Edits to a minibinder against a bacterial PilT domain protein

The target is a bacterial PilT domain protein, with this sequence: MYAIDTNVLIRYIIEDDPEQAQKATEAIEQLTTEKQGFISCIVLCELNWVLKTAYKISKPERVATLQKVLSVPVFEIEQLDCCLKALRRYEKGKADFSDYLIQQIGEKHGYEILLTFDQKASRETGFQCPF

The starting binder has this sequence: MEELAKKYGLDLRKVKNIIKQAYYDNMNGKSAKEILKAVDRLAREMGLKGEDLVKMKIVGMKFLAEMKEFDGEDASEAKKEAKEAEEELKKMQN

Predicted structure:
């Protein structure tokens, strides 16, 4: 039916602006399992980042929020399998969600190692620091 | 998941929603049997009957086993449920 940007999704989830939250909810409630709303990988990464930096929401709560978004039947998730695996690793690991998602998408395309300058992330499976 | 949908001739959107349910329940600590019940309920709500319902149970349990293995967890109960559903399907096709 349509793609959903990060701000609309935030208003739907956080409801810190009641008027915009109501409008976001009305738009999302028009979706069906046959006429879904598209959620891109970029939107998921932006959502986590905004929740972390603007709303100071803890990692466990951000993981729970992402779990809920990924479970919504009327959302069509870009690279769903990659997003699910990335979230699992994010919950257990020390890298950022976007890093796990980049790594999963790369792995799906035959690129098993993500090159990163993040020393903590470089210790995890599928990551490497360029010396 | 596209591969599983194609293998069983199932609607990809319905398969994705089954996978979302199984994933969510797994992350919240549900057992393989609890997840199978939720998959069955959701598949019925989406209008699946007969062979298609059993095929969707197979898909859900195979995905759960895959996620368990990805997490380094014991996948044996999920694999058992998948195998039992496969045997059910074979009986329906004979």
């Amino acid at each position: 039916m349509y793609a959903i940007d990060t701000n609309v999704l935030i208003r739907y989830i956080i409801e810190d602006d009641p008027e915009q939250a109501q409008k976001a909810t009305e738009a999302i409630e028009q979706l069906t399992t046959e006429k879904q709303g598209f959620i891109s990988c970029i939107v998921l990464c932006e959502l986590n980042w905004v929740l972390k930096t603007a709303y100071k929401i803890s990692k466990p709560e951000r993981v729970a929020t992402l779990q809920k978004v990924l479970s919504v039947p009327v959302f069509e998730i870009e690279q769903l399998d990659c997003c699910l695996k990335a979230l699992r690793r994010y919950e257990k690991g020390k890298a950022d969600f976007s890093d796990y998602l980049i790594q999963q998408i790369g792995e799906k395309h035959g690129y098993e190692i993500l090159l990163t300058f993040d020393q903590k992330a470089s210790r995890e499976t599928g990551f490497q620091c360029p010396f | 998941m596209e591969e599983l949908a194609k293998k069983y001739g199932l609607d990809l959107r319905k398969v994705k929603n089954i996978i979302k349910q199984a994933y969510y329940d797994n992350m919240n600590g549900k057992s393989a049997k609890e997840i199978l019940k939720a998959v069955d309920r959701l598949a019925r709500e989406m209008g699946l009957k007969g062979e298609d319902l059993v095929k969707m149970k197979i898909v859900g349990m195979k995905f759960l086993a895959e996620m368990k293995e990805f997490d380094g967890e014991d996948a044996s109960e999920a694999k058992k449920e998948a195998k039992e559903a496969e045997e059910e399907l074979k009986k329906m096709q004979n």

Every structure and binding verdict here is a prediction from a modelled interface, not a measurement.

1. Would Y23F be considered an affinity-maturing change to the starting binder? Yes, it is predicted to mature affinity. In the binder's helix 2, Tyr23 rests against target Leu84 and hydrogen-bonds to its backbone. Phe23 gives up that bond but contacts target Leu84, Leu87 and Arg88. The ring probably settles into this largely nonpolar patch more easily without its hydroxyl. This design becomes the running best.

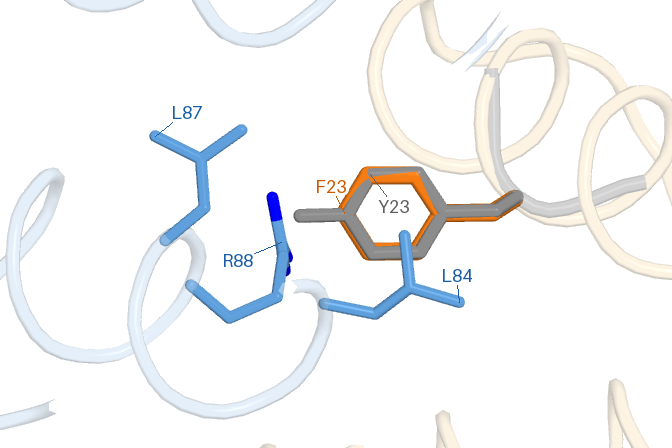
Y23F with target Leu84, Leu87 and Arg88, showing the old side chain in gray, the new one in orange and target residues in blue. Here and below, any dashes link polar atoms that lie close in one sampled model; the discussion ignores those that don't recur across predictions.

2. Claim: the N17Q/I19V design is a better binder than the running best. Agree or disagree? Agree, it is predicted to bind better. In helix 2, binder Gln17 keeps the contact Asn17 makes with target Pro73 and adds a hydrogen bond to that loop residue's backbone. Binder residue 19 only grazes target Leu84, before and after. Glutamine's longer reach is a plausible cause, though neither edit is tested alone. Both are carried forward.

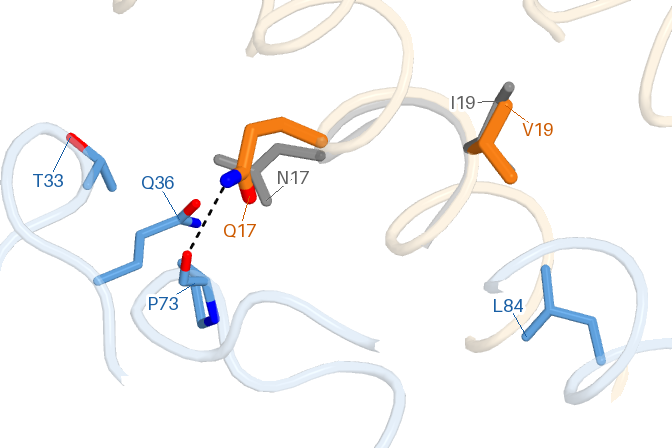
N17Q/I19V with target Thr33, Gln36, Pro73 and Leu84.

3. Does R13N/M27H reduce binding to the target? Yes, predicted binding falls. Binder Arg13 brushes target Glu34, whereas Asn13 has no lasting contact. Farther along helix 2, Met27 lies against target Gln67, Leu87 and Arg88; of these, His27 keeps only Gln67, while adding a hydrogen bond to target Glu91. The losses at either position could matter, and both edits are dropped.

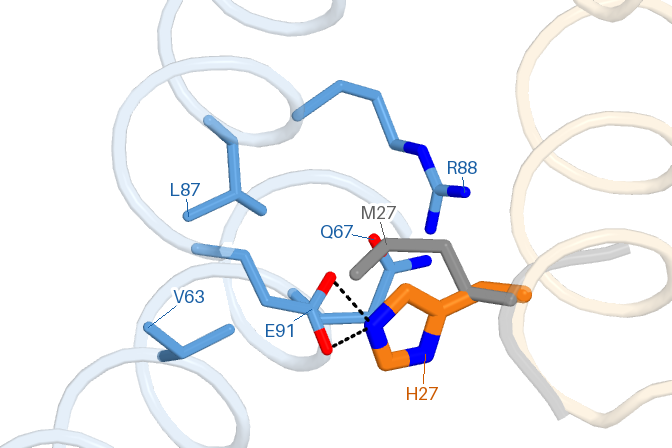
M27H with target Gln67, Leu87, Arg88 and Glu91.

4. Would E73R count as an affinity-maturing change? No, it erodes predicted affinity. Glu73, in a binder loop, forms salt bridges with target Arg88 and Lys92. Arg73 instead puts a positive charge beside these positive side chains, and binder Asp71 loses its packing against target Arg88. Repulsion is the likely cost. The running best keeps Glu73.

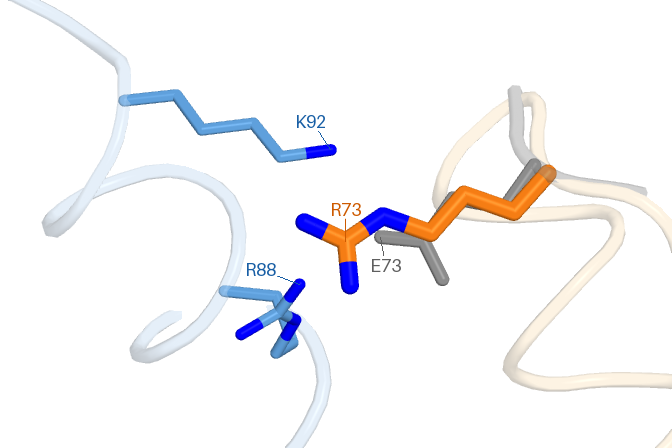
E73R beside target Arg88 and Lys92.

5. Claim: the F70Y design binds better than the running best. Agree or disagree? Disagree; it is predicted to bind far worse. Phe70, in the binder's helix 4, lies against target Lys85 and Arg89. Tyr70 keeps these contacts and adds a hydrogen bond to target Gln104, but binder Asp71 loses a backbone hydrogen bond with target Lys92. The hydroxyl may be costly to bury or may nudge the helix, though the contacts do not fully explain so large a drop. Phe70 stays.

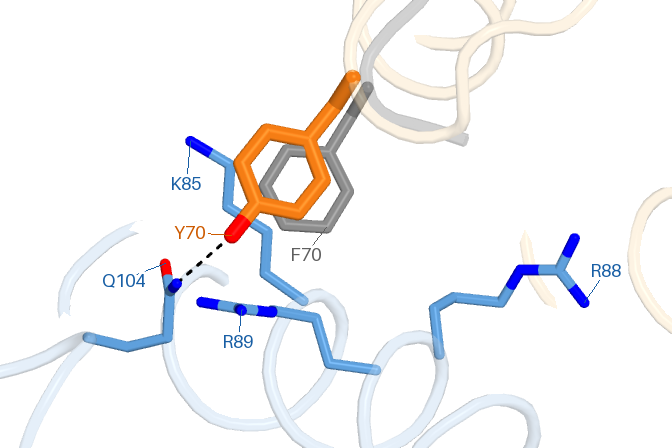
F70Y with target Lys85, Arg88, Arg89 and Gln104.

6. Does R13N alone reduce binding? Yes, it is predicted to. The binder gives up only a light touch between its Arg13 and target Glu34, but opposite charges attract at a distance, which may be what the short, neutral Asn13 lacks. The edit is dropped. It could also account for the result of design 3, leaving the effect of M27H unsettled.

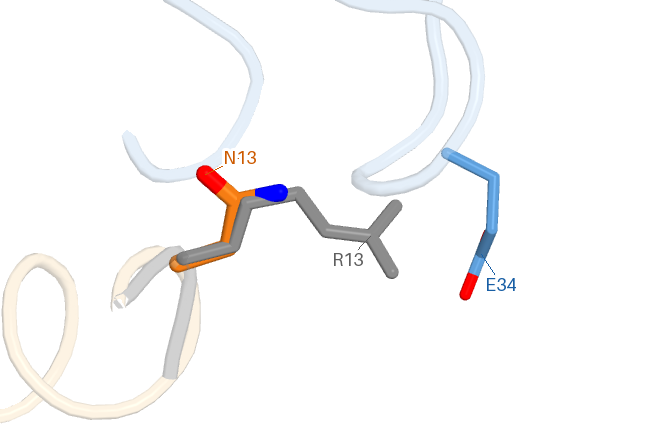
R13N near target Glu34.

7. Would R13N/D71W be considered affinity-maturing? No, it erodes computed affinity. Asp71, in the binder's helix 4, has a salt bridge with target Arg88 and a backbone hydrogen bond with target Lys92. Trp71 trades these for contact with target Lys85, including a hydrogen bond to its backbone, while still lying against Arg88. Since R13N is unfavorable by itself, the tryptophan's own effect is unclear. Neither edit is kept.

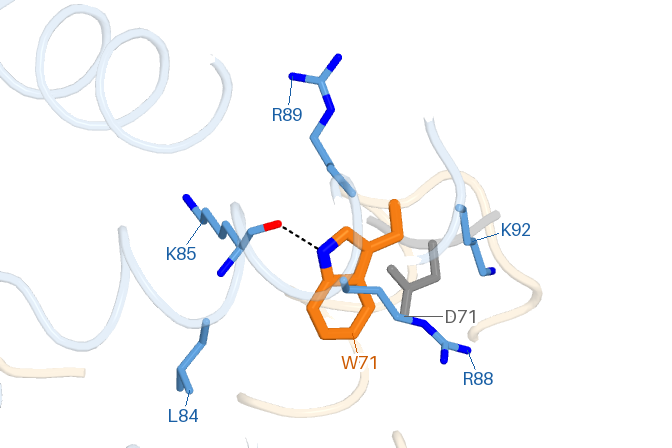
D71W among target Lys85, Arg88 and Lys92.

8. Claim: the R13Q/F70W design is a better binder than the running best. Agree or disagree? Disagree; its modelled binding is far worse. Binder Gln13 skims target Gln36 and Glu76 instead of Glu34. Binder Trp70 retains target Lys85 and Arg89 and also reaches Arg88. The larger ring may fit poorly despite the added contact, but its effect cannot be separated from the loss of the binder's Arg13. Both edits are discarded.

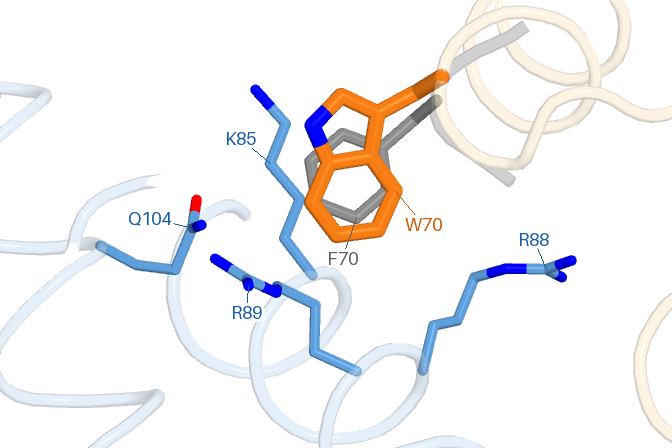
F70W with target Lys85, Arg88, Arg89 and Gln104.

9. Does E73T reduce binding to the target? No, predicted binding holds. Binder Thr73 loses the glutamate's salt bridges to target Arg88 and Lys92 and only grazes the lysine, while binder Phe70 gains contact with target Gln104. Together with design 4, this suggests that avoiding positive charge here matters more than keeping the bridges. The running best is unchanged.

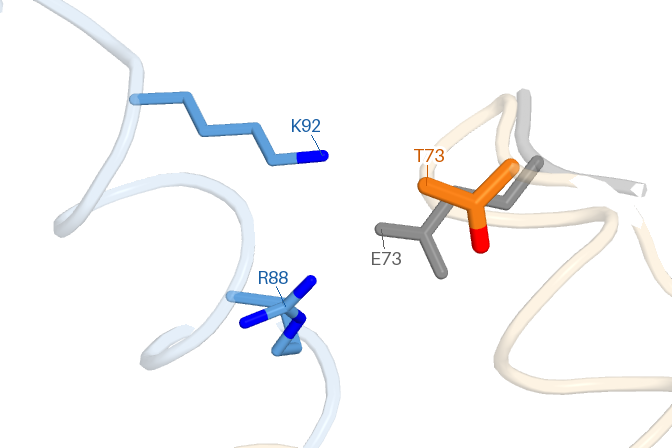
E73T beside target Arg88 and Lys92.

10. Would R13Y/Q17I mature affinity? No, it is predicted to erode it. Binder Tyr13 settles against target Thr33 and Gln36 and hydrogen-bonds to the backbone of target Pro73. Binder Ile17 still touches Pro73 but cannot make the glutamine's hydrogen bond. The new contacts apparently fail to repay the loss of that bond, the arginine's charge, or both. Neither edit is carried forward.

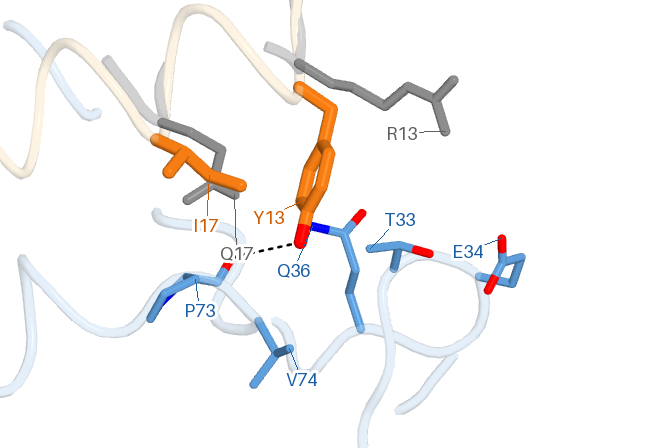
R13Y/Q17I with target Thr33, Glu34, Gln36 and Pro73.

11. Claim: the M67F/F70M design binds better than the running best. Agree or disagree? Disagree; it is expected to bind far worse. In helix 4, binder Met67 lightly touches target Leu84, Lys85 and Arg88, whereas Phe67 sits firmly against Leu84. However, binder Met70 keeps target Lys85 but loses Arg89, and binder Phe63 loses its contact with target Leu84. Removing the ring at position 70 is a plausible cause, though this pair cannot establish it. Both edits are dropped.

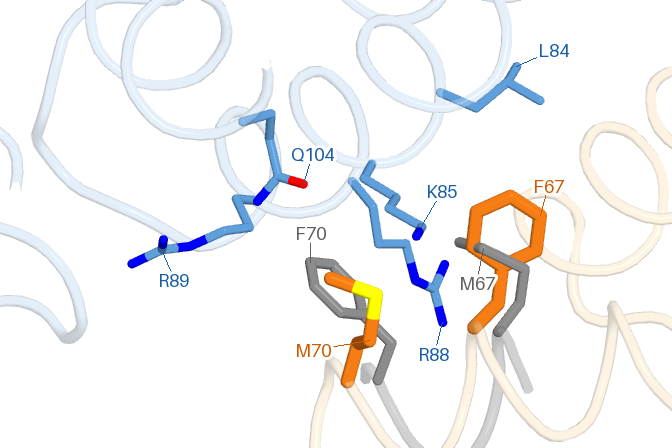
M67F/F70M with target Leu84, Lys85, Arg88 and Arg89.

12. Does Y24R reduce binding to the target? Yes, modelled binding weakens. Tyr24, in the binder's helix 2, spreads across target Gln67, Lys68 and Ser71, while Arg24 retains only Ser71. Lost coverage, perhaps with a like charge near target Lys68, seems to outweigh a new contact between binder Met67 and target Arg88. Tyr24 stays.

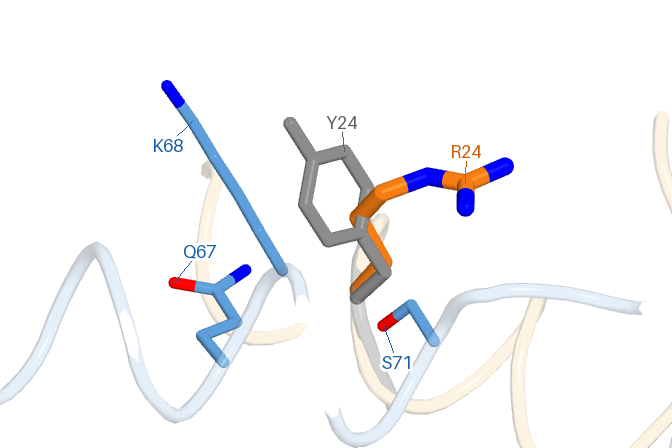
Y24R with target Gln67, Lys68 and Ser71.

13. Would F63W be considered an affinity-maturing change? Yes, predicted affinity rises. In the binder's helix 4, Trp63 rests on target Leu84 just as Phe63 does. Its neighbors gain contacts: binder Met67 now presses on target Leu84, and binder Phe70 reaches target Gln104. The bigger ring may seat this helix more snugly. This design becomes the running best.

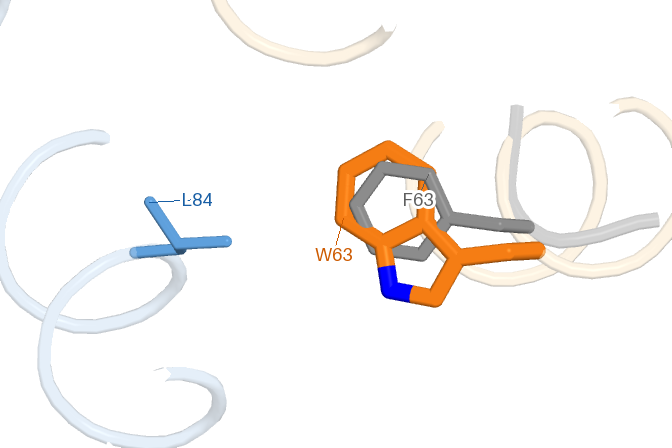
F63W beside target Leu84.

14. Claim: the K20M/E73Q design is a better binder than the running best. Agree or disagree? Disagree; it is predicted to bind far worse. Binder Lys20, in helix 2, hydrogen-bonds to the backbone of target Val72 and Phe75. Met20 adds nonpolar contact with target Leu70 and Leu84 but loses those bonds, and binder Gln17 lets go of target Pro73. Binder Gln73 loses the salt bridges to target Arg88 and Lys92. Because neutral Thr73 is tolerated in design 9, K20M is the likelier cause, though it is not tested alone. Neither edit is kept.

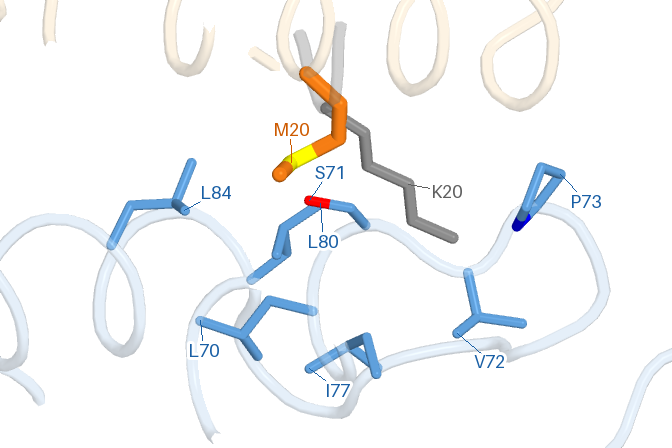
K20M with target Leu70, Ser71, Val72, Leu80 and Leu84.

15. Does N26D/M67F reduce binding to the target? No, it increases predicted binding. Binder Phe67 keeps the methionine's contacts with target Leu84 and Lys85 and adds Arg88, which binder Phe23 relinquishes. Binder Asp71 gains a salt bridge with target Lys92. Residue 26, in the binder's helix 2, has no lasting contact in either form, although a negative charge may suit the basic target surface. The credit cannot be divided, and both edits join the running best. Unlike in design 11, Phe67 here sits between Trp63 and Phe70.

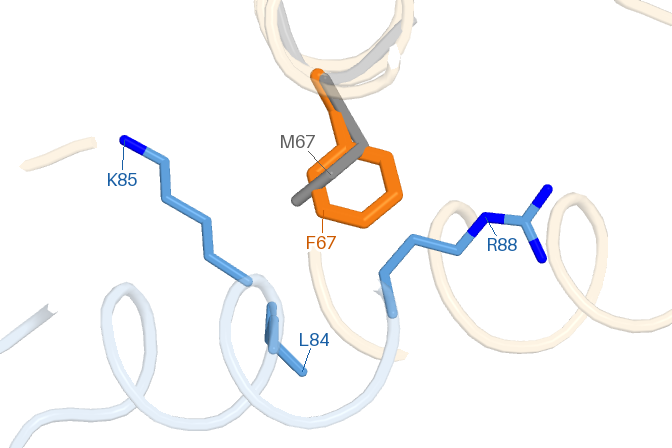
M67F with target Leu84, Lys85 and Arg88.

16. Would Y24H count as affinity-maturing? No, predicted affinity stays flat. Binder His24 stays against target Ser71 but exchanges the tyrosine's packing on target Gln67 and Lys68 for hydrogen bonding to Gln67. Binder Asn28 also bonds to Gln67, while binder Asp71 loses its backbone hydrogen bond with target Lys92. Gains and losses appear to cancel, and Tyr24 stays.

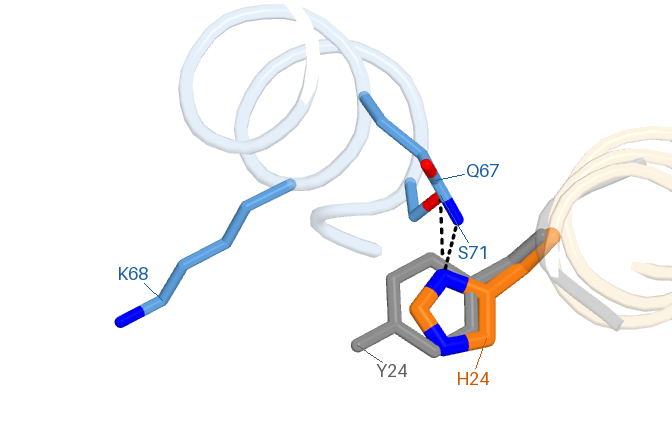
Y24H with target Gln67, Lys68 and Ser71.

17. Claim: the Y24Q design binds better than the running best. Agree or disagree? Disagree; predicted binding is about equal. Binder Gln24 touches and hydrogen-bonds to target Gln67 and Ser71 but leaves Lys68. Binder Asn28 and Asp71 change as in design 16. Position 24 seems to accept various side chains that engage both target Gln67 and Ser71, which arginine does not manage. The edit is not carried forward.

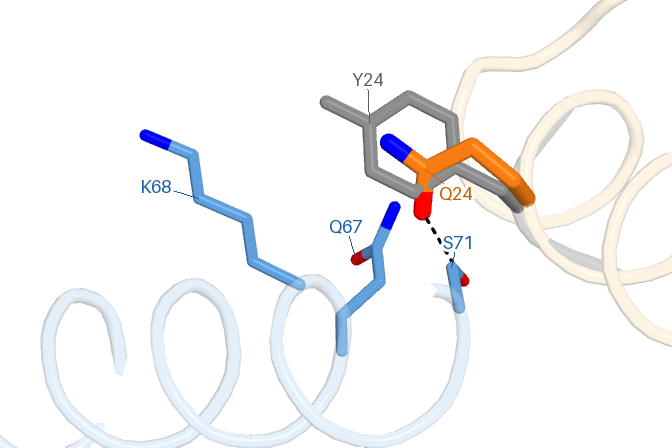
Y24Q with target Gln67, Lys68 and Ser71.

The overall best is design 15, which carries N17Q/I19V/Y23F/N26D/F63W/M67F. Its interface is confidently modelled, and it is predicted to bind far better than the starting binder. Its sequence is: MEELAKKYGLDLRKVKQIVKQAFYDDMNGKSAKEILKAVDRLAREMGLKGEDLVKMKIVGMKWLAEFKEFDGEDASEAKKEAKEAEEELKKMQN

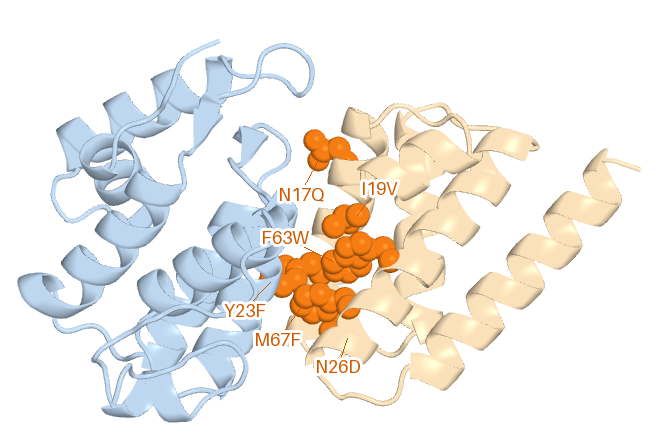
The whole final complex, with the target pale blue, the binder pale orange and side chains that differ from the start as orange spheres.

What does this target want from a binder? Along the target helix bearing Leu84, Lys85, Leu87, Arg88 and Arg89, the predictions favor aromatic side chains, which can cover both leucines and the hydrocarbon stems of basic residues. The binder supplies Phe23, Trp63, Phe67 and Phe70, with Met27 alongside; Phe67 is supported only in combination with Asp26. Phenylalanine is preferred to tyrosine at binder positions 23 and 70, and every design that replaces Phe70 fares far worse.

Toward the target's loops, the predictions favor long polar side chains on the binder: Arg13 near target Glu34, Gln17 bonding to the backbone of target Pro73, and Lys20 bonding to that of target Val72 and Phe75. Facing target Arg88 and Lys92, the best design keeps Asp71, and binder position 73 accepts glutamate or neutral threonine. Binder position 24 accepts tyrosine, histidine or glutamine.

The predictions argue against arginine at binder positions 24 and 73, against shortening Arg13 to asparagine and, less certainly, against making Gln17 or Lys20 nonpolar. They also caution against valuing a new hydrogen bond without checking what the rest of the interface gives up.